# Mutating a minibinder against a Synergistaceae protein

The target is a pyridoxamine 5'-phosphate oxidase N-terminal domain-containing protein from Synergistaceae.

Here is the target sequence: MASKRQMYDFLSKNPFGFLATVSPEGPRVRPFMFQFEDQGCPLFCLSNDKEVFRQLKEDPRCEVAFCSPDWSVTLRIRGVAEFFPGLEQKSRILEGNETLKDMYKTPDNPLFEVFRLTQWEAFFWDFSGKKDPVEK

And here is our starting minibinder: GRELTINIMGEEFKLNVPGAVIVNYNEDKDYSVLSVFKETKDKEEVEKVADAFIEEFAKHPKLLSAMVMLDEDDGDLTLLMRFIFKQ

In silico complex, binder last:
Amino acid sequence: MASKRQMYDFLSKNPFGFLATVSPEGPRVRPFMFQFEDQGCPLFCLSNDKEVFRQLKEDPRCEVAFCSPDWSVTLRIRGVAEFFPGLEQKSRILEGNETLKDMYKTPDNPLFEVFRLTQWEAFFWDFSGKKDPVEK
Amino acid sequence: GRELTINIMGEEFKLNVPGAVIVNYNEDKDYSVLSVFKETKDKEEVEKVADAFIEEFAKHPKLLSAMVMLDEDDGDLTLLMRFIFKQ
């Protein structure tokens, strides 16, 4: 059984992964970046003019996958996208990310959205073929 | 463009790239990993960023592997690169 600390340590070192969503046309997936832990949940951001935003608003069920650089370990996190105003979280994102600051300029940009993965379940997987669930 | 300063295993590298780029650098006991993430609608910008990083790091004597991925979703381009170095 892995710990939440192990999960967030892995995410801090491997913040780039892929987010799978539900759409009327079937599953969709794209690159996505972990921001930080918020209230015990992984937090992400996006612009609300993207198809992924519409998909998550229509059906918030999703899963993210992250892989270590040598491909030996994967982390999967399944959950429900909960959007919220998140001005403090947005401020923190822009303070720590020059690219996102250039894109959104301010935390109250009407395109700027954040969500937490709630009700999440996660596990590590490696070449041993053994799932190692994360204790919430 | 803008100048990035990147430190890898105590060595400094300077790159000029168009626009803002997210860079993440981590070391463990066996490897150092440089990750690059850029999202834009400008294809030339993506290509110049990729070329700059490849030119700088592809010949590094400790480079073990390089991954370059370009994804497109509804006109939004995402560049993800990863360079793994032996310590």

Every structure, and every verdict on whether a mutation helps, hurts or makes no difference, is computed rather than measured.

Round 1. We begin with A20→N, in a binder loop where alanine rests against the target's T99. The predicted interface is likely about as good as that of the starting design. Asparagine keeps that contact and also reaches the target's D102, but the added polar contact seems to bring no net benefit. The starting design remains the current lead.

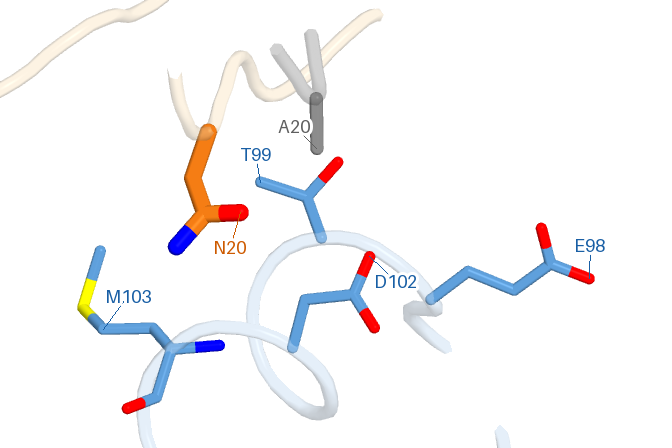
A20→N, with the old side chain in gray, the new one in orange, and target residues E98, T99, D102 and M103 in blue. In every panel, a dashed line is a polar contact in that particular model; the text goes by what most predictions agree on, which may be fewer bonds.

Round 2. Next is E39→P, on the binder's fourth strand, where glutamate forms a salt bridge with the target's K50. In the prediction, this leaves us with about an equally good binder. Proline cannot pair with a charge, and lies against the target's T99 and M103 instead. Perhaps the new packing makes up for the lost bridge. We keep E39.

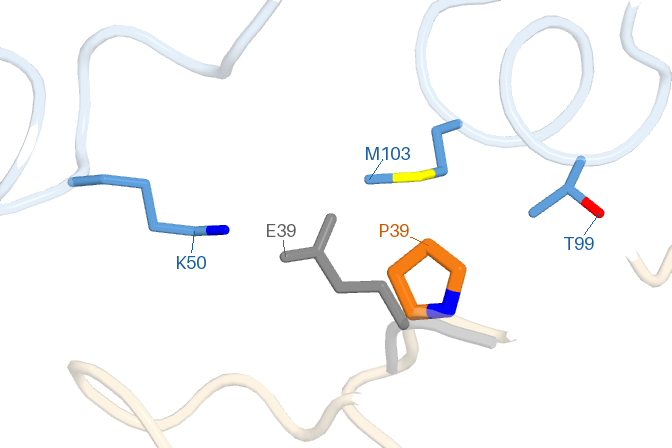
E39→P, with target residues K50, T99 and M103.

Round 3. One position back, K38→L replaces a binder lysine that has no consistent contact with the target. This is expected to leave the strength of the complex essentially unchanged. Leucine finds no partner either, which probably explains the indifference, although a few packing contacts drop away elsewhere. We keep K38.

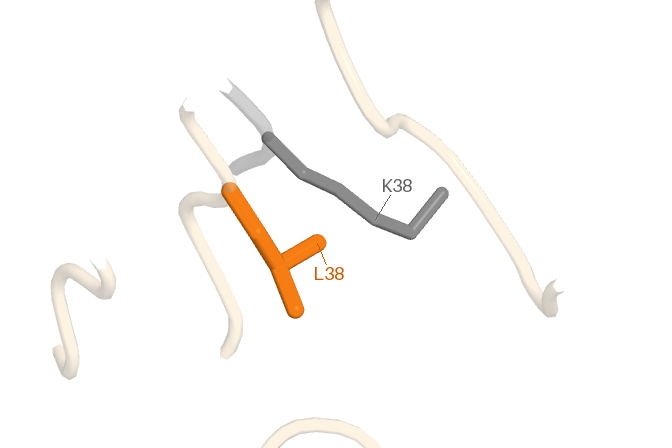
K38→L, with no target residue near enough to draw.

Round 4. On the binder's third strand, I22→T changes a residue nestled among the target's F16, M33, N97 and T99. With threonine in place, the modelled binder appears to match the current lead. The broad packing gives way to a hydrogen bond with the target's N97, so one kind of interaction may be paying for the other. Isoleucine stays.

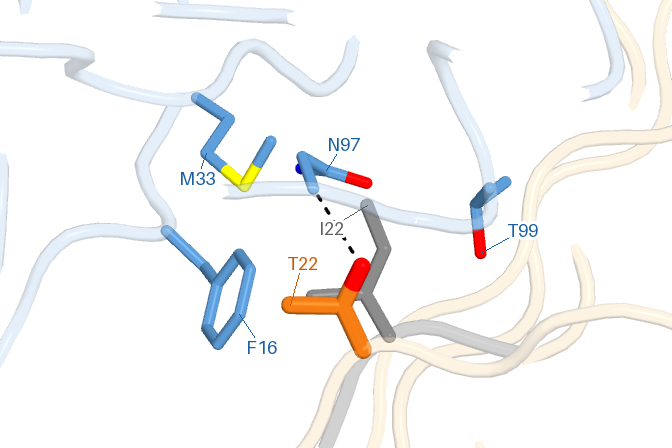
I22→T, among target residues F16, M33, N97 and T99.

Round 5. Now take F37→I, on the fourth strand, where the binder's phenylalanine leans on the target's F16. There is reason to expect that this makes binding weaker. Isoleucine still meets that ring, but the binder's I22 no longer does, and its E39 loses the bridge to the target's K50. A shorter, branched side chain may support the neighbouring contacts less well. We set it aside.

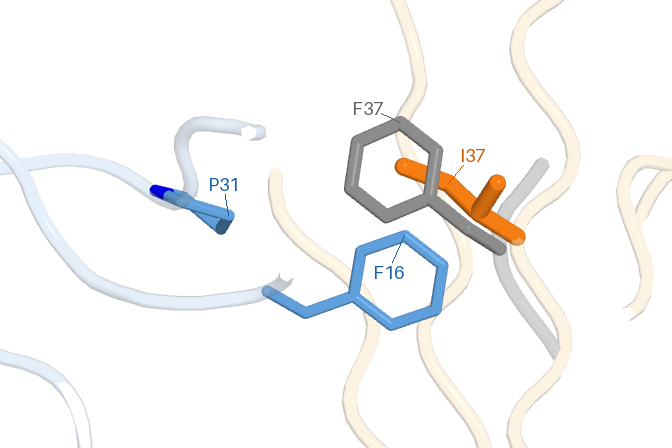
F37→I, beside target residues F16 and P31.

Round 6. On the binder's fifth strand, D73→Y replaces an aspartate that forms a salt bridge with the target's R28. The predicted interface is likely worse than that of the current lead. The variant cannot be placed reliably on the target, so we have no new contacts to read. Plausibly, a bulky neutral ring is a poor substitute for a negative charge beside arginine. The current lead stands.

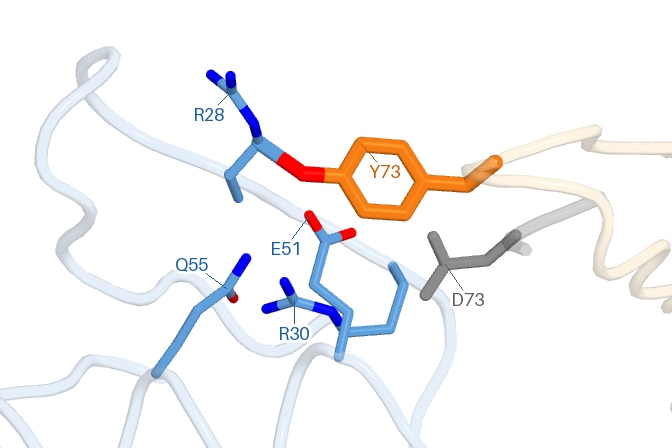
D73→Y, with target residues R28, R30, E51 and Q55.

Round 7. At the same position, D73→E again replaces the aspartate paired with the target's R28. This leaves us with a binder predicted to be stronger. Glutamate lies against both R28 and R30 of the target and forms salt bridges with both. It carries the same charge on a chain one carbon longer, so the gain probably comes from reach. We carry E73 forward in the current lead.

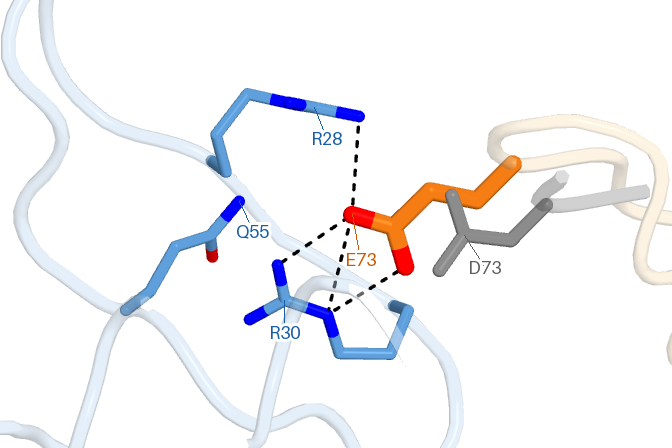
D73→E, with target residues R28, R30 and Q55.

Round 8. We return to the binder's loop with A20→V, where alanine touches the target's T99. This is expected to strengthen the complex. Valine keeps that contact and extends to the target's L100 and M103, and covering those hydrophobic side chains is the likely benefit. Elsewhere, a few contacts fade, while the binder's R2 settles against the target's E98 and its N24 gains a hydrogen bond to the backbone of the target's S12. V20 joins E73 in the current lead.

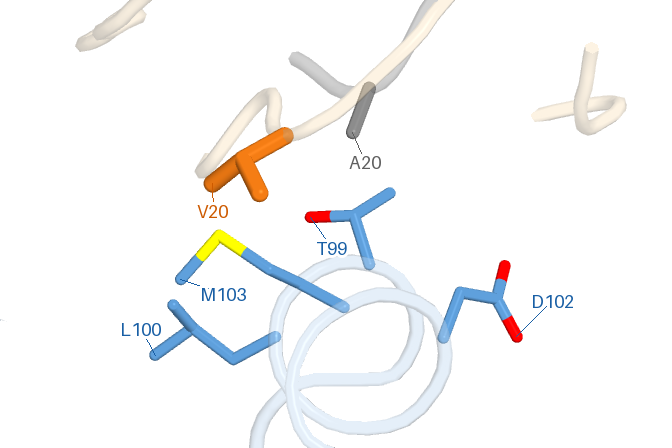
A20→V, facing target residues T99, L100, D102 and M103.

Round 9. Now V20→N replaces that valine, which sits against the target's T99, L100 and M103. With asparagine in place, the modelled binder appears to underperform the current lead. It keeps the target's T99 and makes a hydrogen bond to D102, but lets go of L100 and M103. Recall that asparagine only matched alanine in round 1. Both results suggest that nonpolar packing is worth more here than a polar contact. Valine stays.

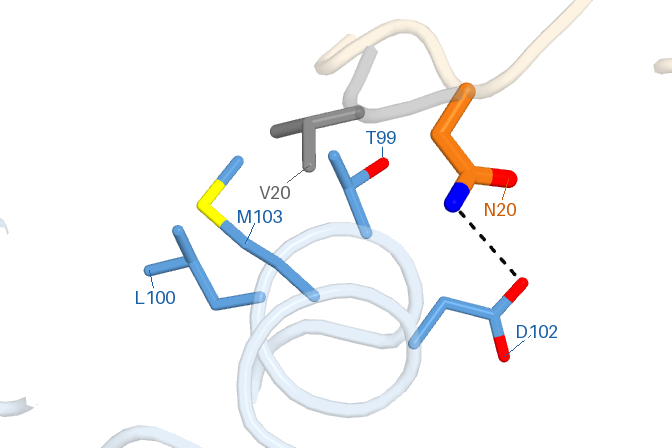
V20→N, facing target residues T99, L100, D102 and M103.

Round 10. Next comes F37→M. In the current lead, this fourth-strand phenylalanine touches the target's F16, P31 and F32. There is reason to expect weaker binding from this mutation. Methionine reaches the same residues, so the local contacts do not explain the loss. Farther away, the binder's R2, V20 and N24 lose their holds on the target's E98, L100 and S12, respectively, which may reflect a subtle change in seating. The current lead is unchanged.

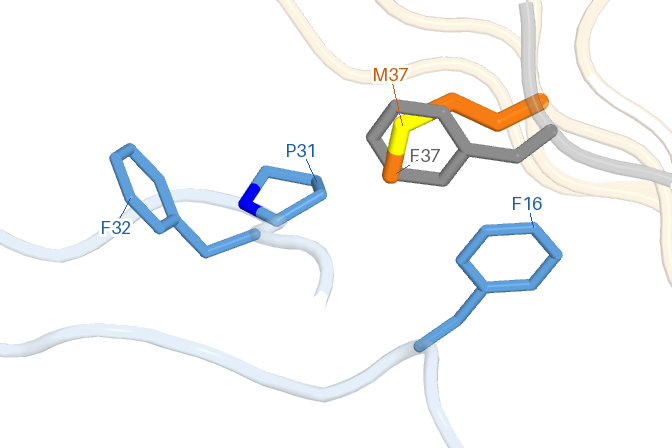
F37→M, against target residues F16, P31 and F32.

Round 11. On the fifth strand, M69→L alters a binder methionine resting on the target's F18. The predicted interface is likely on a par with that of the current lead. Leucine only grazes the ring, which suggests that close packing at this spot contributes little, at least while the side chain remains hydrophobic. We keep M69.

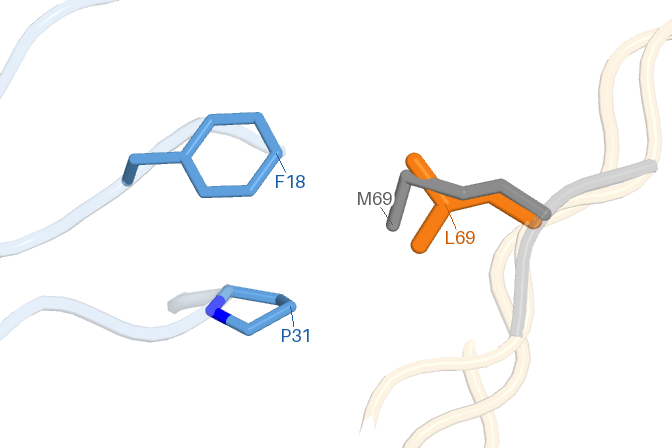
M69→L, near target residues F18 and P31.

Round 12. On the binder's third strand, N24→L replaces an asparagine that hydrogen-bonds to the backbone of the target's S12 and touches its P15 and F16. This leaves us with a binder predicted to be far weaker. Leucine makes no lasting target contact, the binder shifts position, and its V20 leaves the target's L100 and M103. Leucine is similar in size but has no amide, so that polar group probably helps hold the binder in register. Asparagine stays.

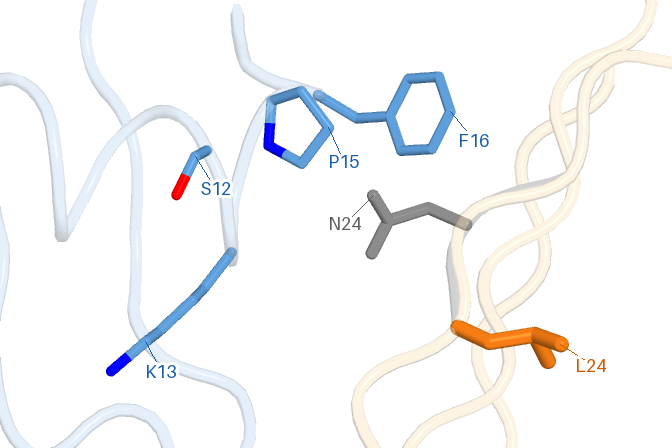
N24→L, with target residues S12, K13, P15 and F16.

Round 13. Along the same strand, N26→E changes an asparagine that lies against the target's K13 and hydrogen-bonds to its backbone. This is expected to weaken the complex greatly. Glutamate still touches the lysine, but the hydrogen bond is gone and no salt bridge replaces it. Asparagine can donate a hydrogen bond to a backbone carbonyl and glutamate cannot, which may be the difference. A nearby positive charge does not guarantee that an acid will help. We keep N26.

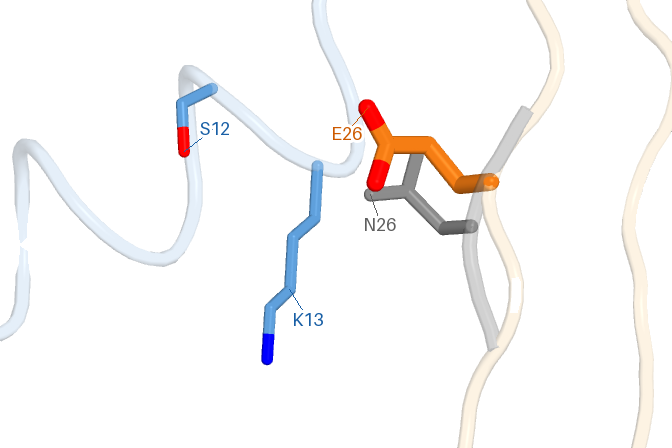
N26→E, beside target residues S12 and K13.

Round 14. Here V20→N and F37→M come together. The binder's valine touches the target's T99, L100 and M103, and its phenylalanine touches the target's F16, P31 and F32. With both mutations in place, the modelled binder appears to fall short of the current lead. Of those partners, asparagine retains only T99, and methionine retains F16 and P31. Each mutation was unfavorable alone, so both may contribute, and the pair is set aside.

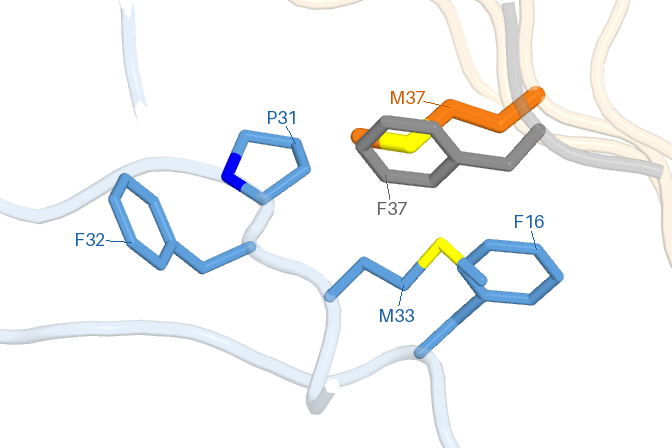
F37→M in round 14, with target residues F16, P31, F32 and M33.

Round 15. Now F37→M is paired with I84→V, on the binder's sixth strand. The phenylalanine sits on the target's F16, P31 and F32, while the isoleucine just brushes the target's P69. There is reason to expect that the pair makes binding weaker. Methionine keeps the same partners and valine rests against P69, but the binder's R2 and V20 lose the target's E98 and L100. This resembles F37→M alone, suggesting that I84→V does not compensate. We set this pair aside too.

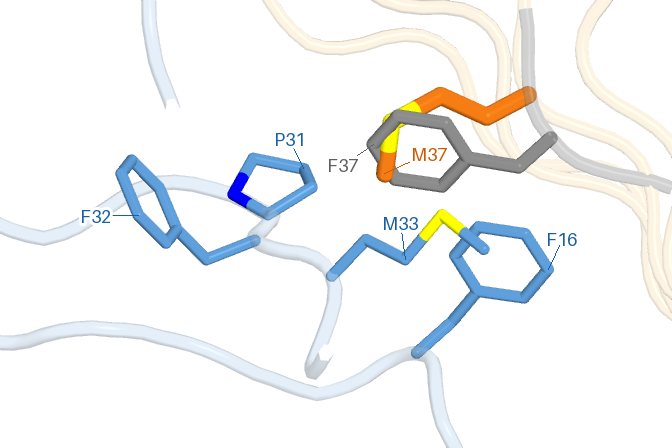
F37→M in round 15, with target residues F16, P31, F32 and M33.

Round 16. On the fourth strand, S35→V replaces a small binder serine lying against the target's F16. The predicted interface is likely far worse than that of the current lead. No dependable bound arrangement emerges, so any explanation is tentative. Valine branches close to the backbone and lacks the hydroxyl, and there may be too little room for it against the ring. Serine stays.

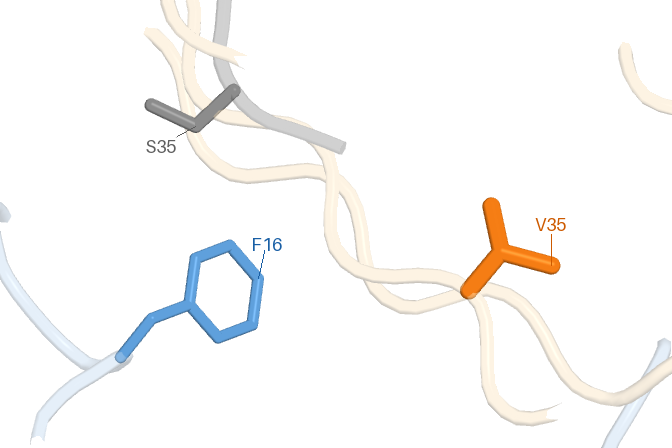
S35→V, with the variant laid onto the earlier design's pose beside target residue F16.

Round 17. With S35→T, we again replace the binder serine that meets the target's F16. This leaves us with a binder predicted to be weaker. Threonine still touches the ring, but the binder's R2 and V20 part from the target's E98 and L100. Threonine branches as valine does, so crowding could explain both results, with the retained hydroxyl perhaps softening the loss here. We keep S35.

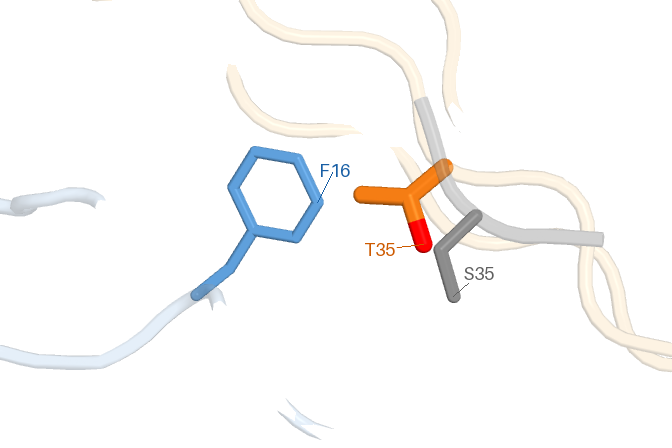
S35→T, beside target residue F16.

Round 18. Here P18→D comes with F37→M. The proline sits in a binder loop without consistent target contact, and the phenylalanine touches the target's F16, P31 and F32. Together, the mutations are expected to strengthen the complex. Aspartate finds no steady partner and methionine keeps the same ones, so the contacts do not explain the gain. Since F37→M alone was unfavorable, P18→D appears to make the difference, perhaps through loop shape or overall charge. We have not seen it without M37, and both go into the current lead.

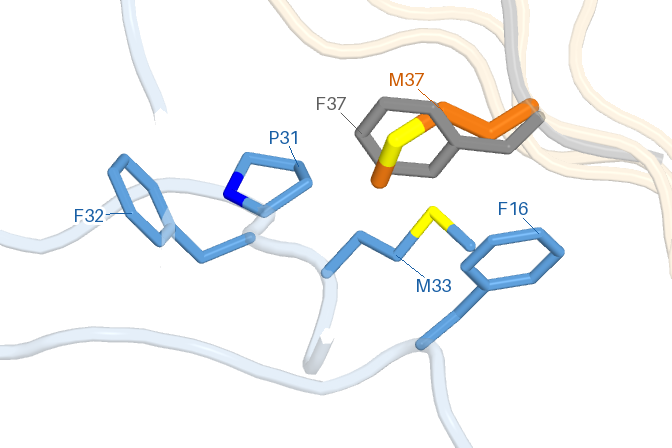
F37→M in round 18, with target residues F16, P31, F32 and M33.

That gives us the best design overall, carrying P18→D, A20→V, F37→M and D73→E. It is predicted to bind far better than the starting design, and its interface is modelled with confidence.

Here is its sequence: GRELTINIMGEEFKLNVDGVVIVNYNEDKDYSVLSVMKETKDKEEVEKVADAFIEEFAKHPKLLSAMVMLDEEDGDLTLLMRFIFKQ

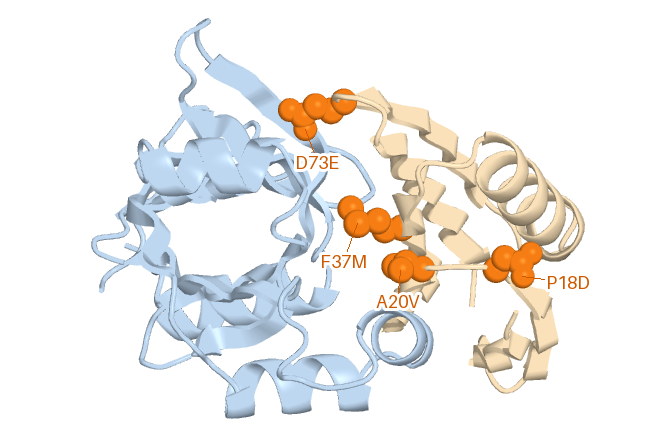
The whole final complex, with the target in pale blue, the binder in pale orange, and side chains that differ from the start as orange spheres.

So what does this target want from a binder? Around the target's F16 and P31, the predictions favor a small serine at binder position 35 and a large hydrophobic residue at 37. Phenylalanine does better there than isoleucine or methionine as single changes, and methionine comes out ahead only alongside D18. Binder positions 22, 38, 39 and 69 each tolerate the one substitution tried.

Beyond that patch, the predictions favor a nonpolar valine at binder position 20 to cover the target's L100 and M103, and a glutamate at 73, long enough to pair with the target's R28 and R30. They also favor asparagines at binder positions 24 and 26, beside the backbone of the target's S12 and K13, although the final model retains a hydrogen bond only from 24.

On the binder, the predictions argue against asparagine in place of V20, a neutral ring at 73 and threonine at 35. Above all, they argue against leucine at 24, glutamate at 26 and valine at 35.